# Mutations in a minibinder for Aliidiomarina competence protein ComEA

Target sequence: MFKKTLLFASLISPLALASPPQVYAAELPTKPVASDMKQAQETININTATVEELAASLKGVGMSRARAIVELRERLGGFSDIDQLLEVRGLGVRTLDANRDRIRL

Starting binder sequence: SEEEIREELNKILDQGYEDLLYFQSLVGDDNPDVDILFHYFDKADRLFRKKDYEESIKVIIIFYILLYIFFFSFFNQ

Every structure and binding effect described here was computed rather than measured.

## Tyrosine in place of Val34, phenylalanine in place of Tyr68

With Tyr34 and Phe68 in the binder, predicted binding stayed about the same. Despite its size, Tyr34 in the second helix only grazed target Gly60 and Arg65. Phe68, in the third, still lay against target Pro14 and added Ile12. The starting sequence remained the working design.

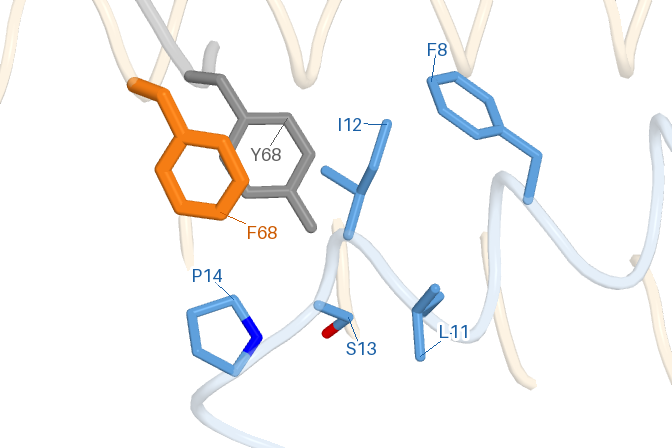
Phenylalanine (orange) in place of Tyr68 (gray), with target residues including Ile12 and Pro14 in blue. Each close-up shows one of several predicted models, with close polar atoms joined by dashes; the text goes by what most predictions agree on, which may be fewer bonds.

## Leucine in place of Ile5, tyrosine in place of Val34

Pairing Leu5 with Tyr34 made little computed difference, and neither was kept. Position 5, in the binder's first helix, lost its contact with target Phe2, while Tyr34 again only brushed the target.

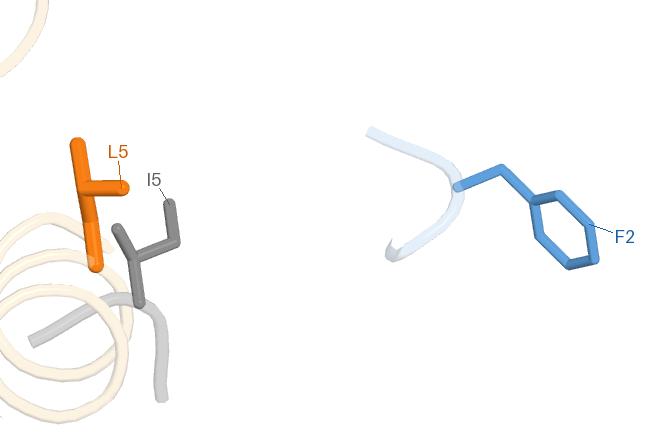
Leucine in place of Ile5, with target Phe2.

## Leucine in place of Tyr22, methionine in place of Tyr64

The design with Leu22 and Met64 came out level in the prediction and was set aside. Binder position 22 traded target Pro20 for Ser19, and position 64 reached target Phe8 as well as Ile12. Contacts with target Pro14 and Leu15 disappeared, perhaps offsetting that addition.

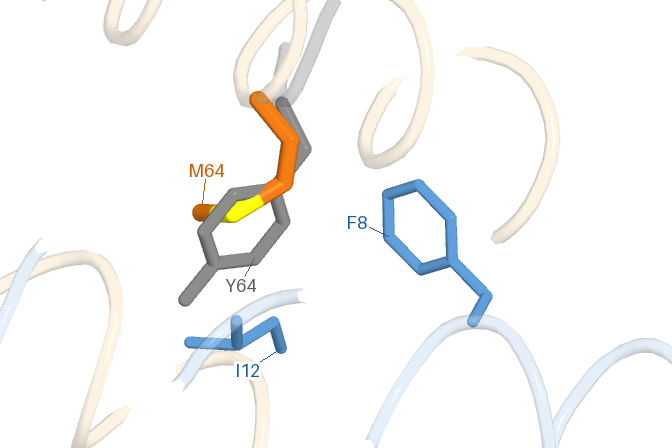
Methionine in place of Tyr64, with target Phe8 and Ile12.

## Phenylalanine in place of Tyr17, tyrosine in place of Val34

Together, Phe17 and Tyr34 were predicted to strengthen binding, and both entered the working design. Without its hydroxyl, the ring at binder position 17 lost a hydrogen bond to target Thr95 but still rested against Arg94 and Thr95 and now met Ala98. Tyr34 settled against target Arg65, which valine had hardly reached. Since Tyr34 had brought no gain in earlier pairs, the more nonpolar Phe17 may have mattered, though it was not tested alone.

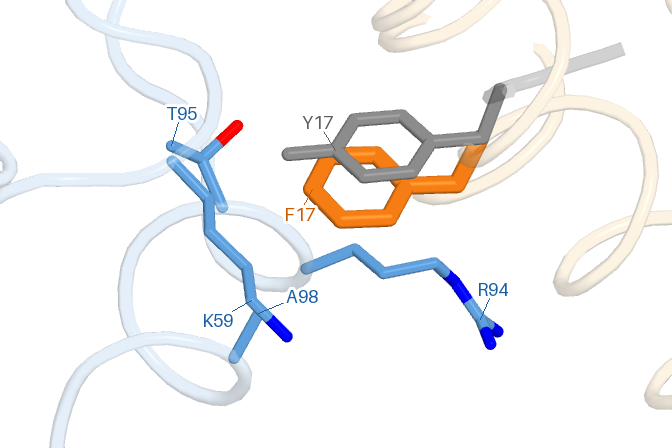
Phenylalanine in place of Tyr17, with target Lys59, Arg94, Thr95 and Ala98.

## Leucine in place of Phe17, serine in place of Gln24

Computed binding held steady with Leu17 and Ser24, which were not adopted. These smaller side chains gave up packing against target Ala98 and Gly60, respectively. New contacts elsewhere, including binder Leu21 against target Gly60, may have compensated.

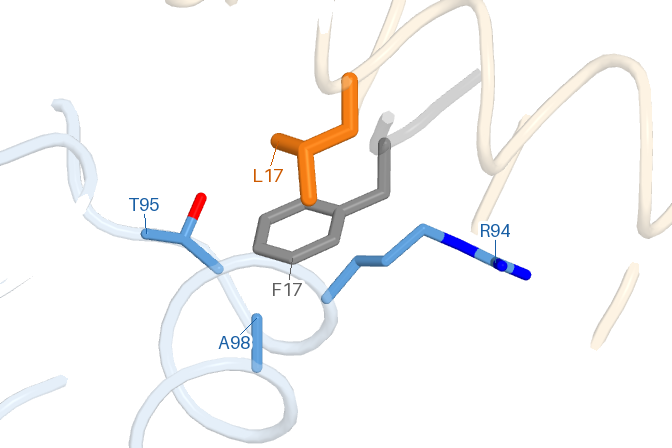
Leucine in place of Phe17, with target Arg94, Thr95 and Ala98.

## Glutamate in place of Asp30, phenylalanine in place of Tyr68

The Glu30 and Phe68 mutations were expected to enhance affinity and were carried forward. In the loop between the binder's first two helices, Asp30 had only skimmed target Ser64. Glutamate, one carbon longer, lay against it and formed a salt bridge with target Arg67. The binder shifted, its Asp29 paired with target Arg65, and Phe68 made fuller contact with target Ile12. Better charge pairing was a plausible cause, but the two mutations' shares could not be separated.

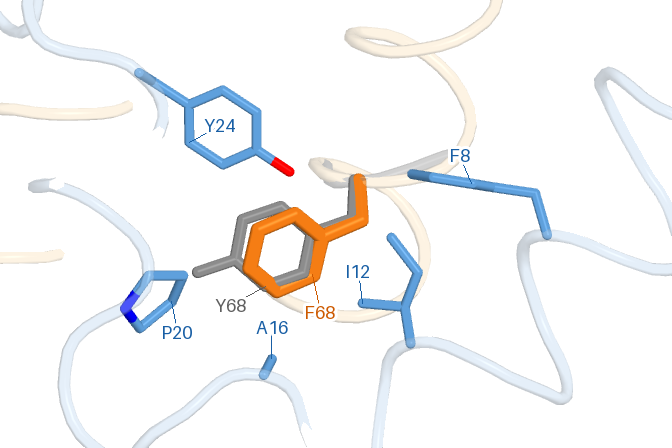
Phenylalanine in place of Tyr68, old binder overlaid on the new pose, with target Phe8, Ile12 and Ala16.

## Lysine in place of Asp35 and of Ser73

Computed binding went down sharply with Lys35 and Lys73, and both were discarded. Binder Asp35 had formed a salt bridge with target Arg65, whereas lysine found no lasting partner, and binder Tyr34 also lost its hold on that arginine. Position 73 had no stable contact before or after, so the charge reversal beside Arg65 was the likelier cause.

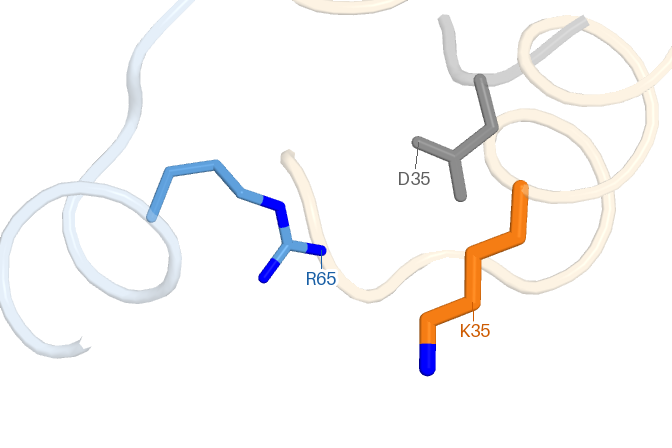
Lysine in place of Asp35, with target Arg65.

## Leucine in place of Asp29, methionine in place of Phe71

The design carrying Leu29 and Met71 fell far behind in the prediction and was dropped. Binder Asp29 had hydrogen-bonded to the target backbone from Gly62 through Arg65 and paired with Arg65's charge. A target helix begins there, and the exposed backbone NH groups at such sites suit a carboxylate. Leucine, whose side chain cannot accept hydrogen bonds, touched target Ala55 and made just a backbone bond to Met63. Position 71 had no lasting contact either way, and probably mattered less.

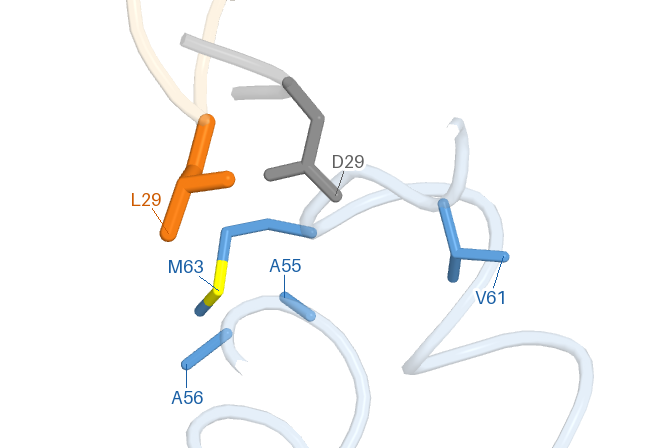
Leucine in place of Asp29, old binder overlaid on the new pose, with target Ala55 and Met63.

## Aspartate in place of Glu30, valine in place of Tyr34

Restoring Asp30 and Val34 was predicted to weaken binding, so Glu30 and Tyr34 stayed. The shorter acid lost the salt bridge to target Arg67. Valine scarcely reached target Arg65 and lacked the hydrogen bond that tyrosine by then made to the target's Gly60 backbone. Reach appeared to matter at one or both positions.

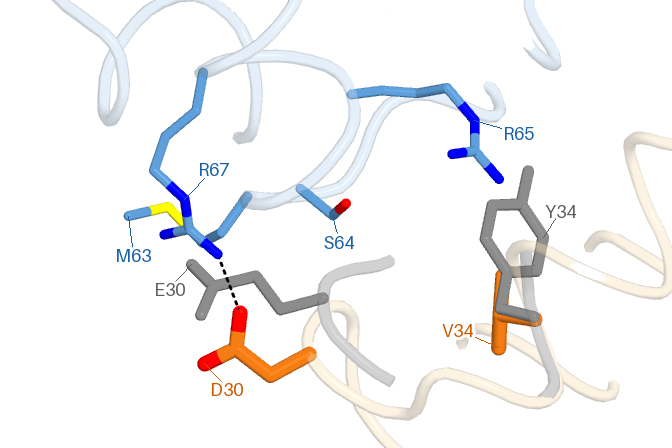
Aspartate in place of Glu30 and valine in place of Tyr34, old binder overlaid on the new pose, with target Ser64, Arg65 and Arg67.

## Leucine in place of Phe71

Computed binding went up with Leu71 alone, and it joined the working design. Neither side chain at this position engaged the target consistently. The binder shifted and its Phe68 came away from target Ile12, so the contacts did not explain the gain.

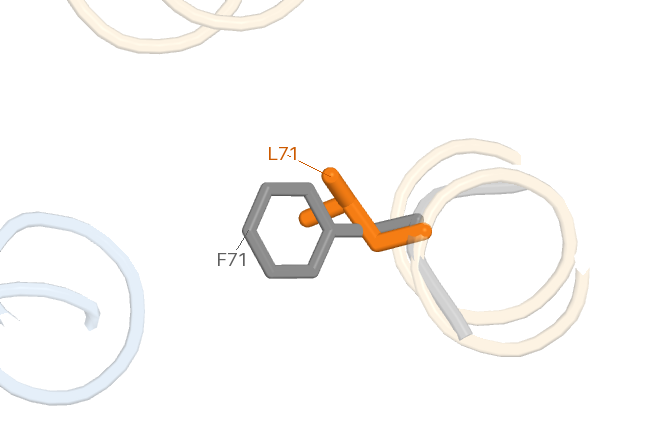
Leucine in place of Phe71, old binder overlaid on the new pose, with no target residue close enough to draw.

## Isoleucine in place of Glu8, phenylalanine in place of His39

Expected affinity was essentially unchanged by Ile8 and Phe39, and the pair was not retained. Binder position 8 lost a faint contact with target Leu6, while position 39 had no steady partner in either form.

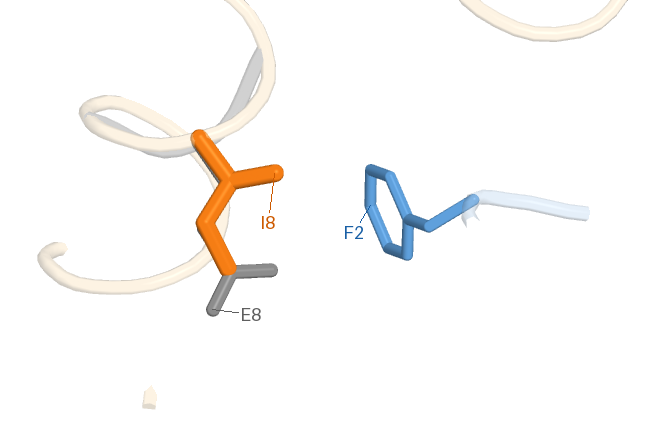
Isoleucine in place of Glu8, old binder overlaid on the new pose, with target Phe2.

## Alanine in place of Leu37

The Ala37 mutation left predicted binding much as it was and was not kept. Neither leucine nor alanine held a target contact, which may explain the tolerance.

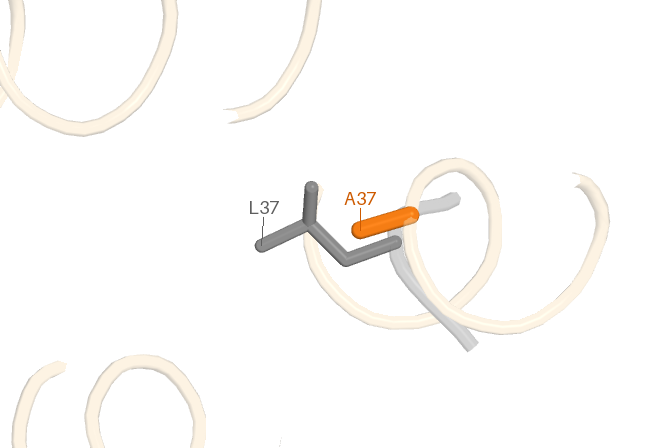
Alanine in place of Leu37, with no target residue close enough to draw.

## Glutamate in place of Asp42, valine in place of Ile57

Glu42 with Val57 was expected to reduce affinity, and the working design stood. Either acid at binder position 42 only grazed target Gly92 and Val93. Valine touched target Phe2, Thr5 and Leu6, where isoleucine had met only Thr5. The added contacts left the decline unexplained.

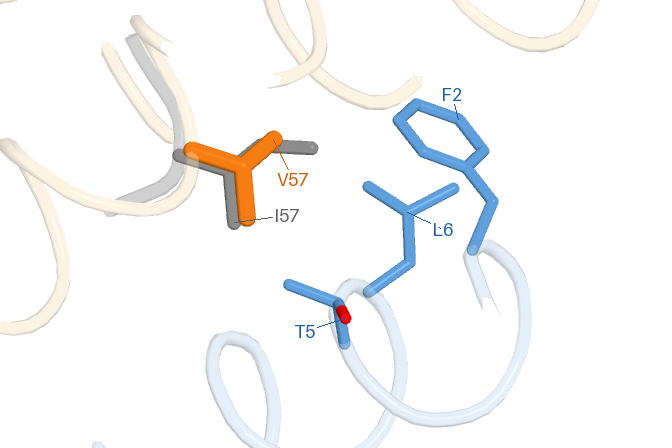
Valine in place of Ile57, with target Phe2, Thr5 and Leu6.

## Arginine in place of Asp29

On its own, Arg29 was predicted to weaken binding greatly, and it was rejected. It formed a salt bridge with target Glu52 and touched Ala55, but aspartate's network with target Gly62 through Arg65 gave way to a backbone bond with Met63. Leucine had lost the same network, suggesting that the site needed a small hydrogen-bond acceptor with a negative charge.

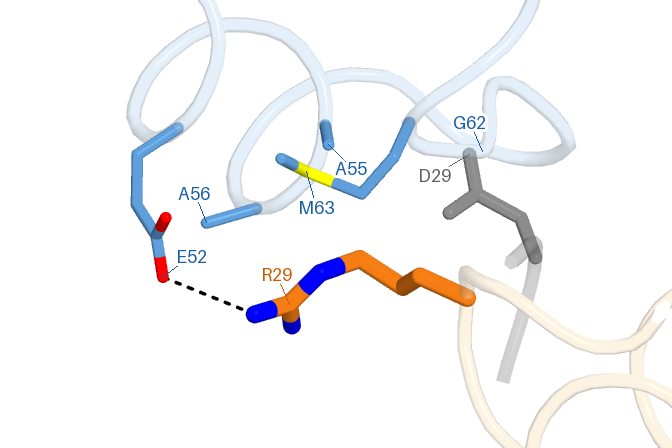
Arginine in place of Asp29, old binder overlaid on the new pose, with target Glu52, Ala55 and Met63.

## Tyrosine in place of Phe38

The Tyr38 design came out about even in the prediction, so phenylalanine stayed. The ring still lay against target Gly90 and Leu91, and it added hydrogen bonds to Thr95 and the Gly92 backbone. These may only have repaid the cost of stripping water from the hydroxyl.

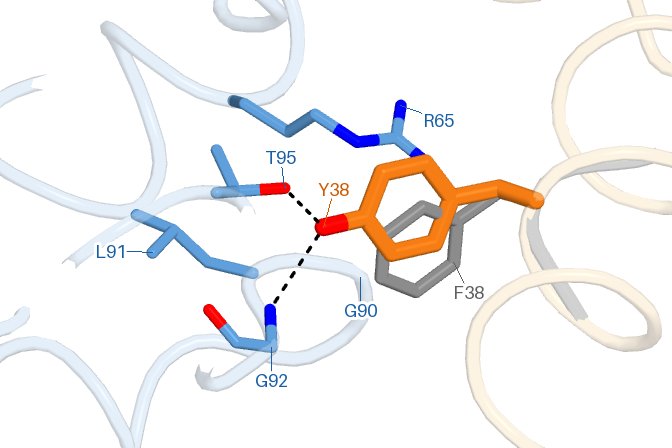
Tyrosine in place of Phe38, old binder overlaid on the new pose, with target Gly90, Leu91, Gly92 and Thr95.

## Isoleucine in place of Glu8, alanine in place of Gly16

With Ile8 and Ala16, the design came out ahead in the prediction, and both were kept. The binder shifted, Glu8's light touch on target Leu6 vanished, and neither new residue made a lasting contact. Alanine favors helices more than glycine does and may have steadied the first helix. Ile8 had given no gain alongside Phe39, but Ala16 was never tested alone.

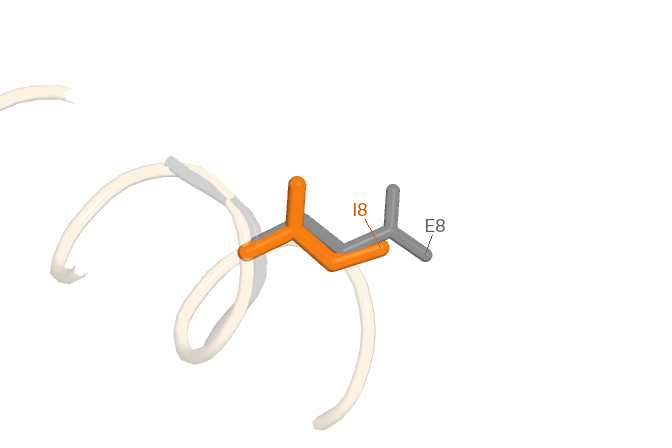
Isoleucine in place of Glu8, old binder overlaid on the new pose, with no target residue close enough to draw.

## The final design and what the target wants

This last working design was the best overall, far ahead of the start in the prediction, with a confidently modelled interface. It carried the new residues Ile8, Ala16, Phe17, Glu30, Tyr34, Phe68 and Leu71.

Final binder sequence: SEEEIREILNKILDQAFEDLLYFQSLVGDENPDYDILFHYFDKADRLFRKKDYEESIKVIIIFYILLFIFLFSFFNQ

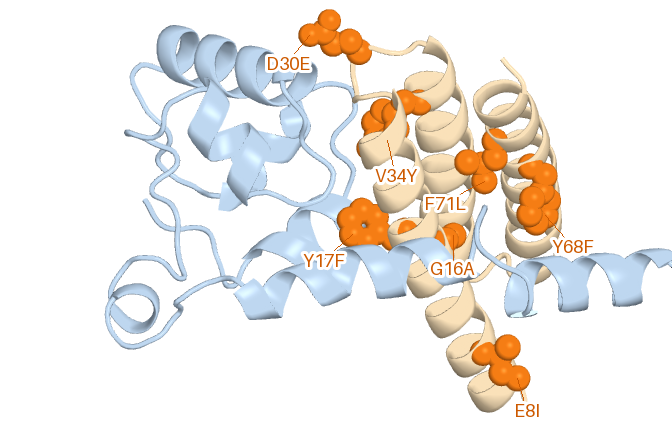
The final complex, with the target pale blue, the binder pale orange and the mutated side chains as orange spheres.

The predictions favored acidic binder residues around the target's Gly62 to Arg67 stretch: above all Asp29 against the backbone, with Asp35 facing Arg65 and the longer Glu30 reaching Arg67. They also favored a design with Tyr34 against target Arg65 and nonpolar Phe17 against target Thr95 and Ala98, though Leu17 was tolerated alongside Ser24. Either aromatic ring served at binder position 38. Target Arg94 was held by binder Asp14, Phe41 and Asp45, which were never varied.

The changes to avoid were a nonpolar or positive side chain at binder position 29, probably a positive one at 35, and shortening 30 and 34 together. Extra contacts with the target's N-terminal segment brought no reliable predicted benefit, whereas some mutations in the binder's helices helped without any steady target contact.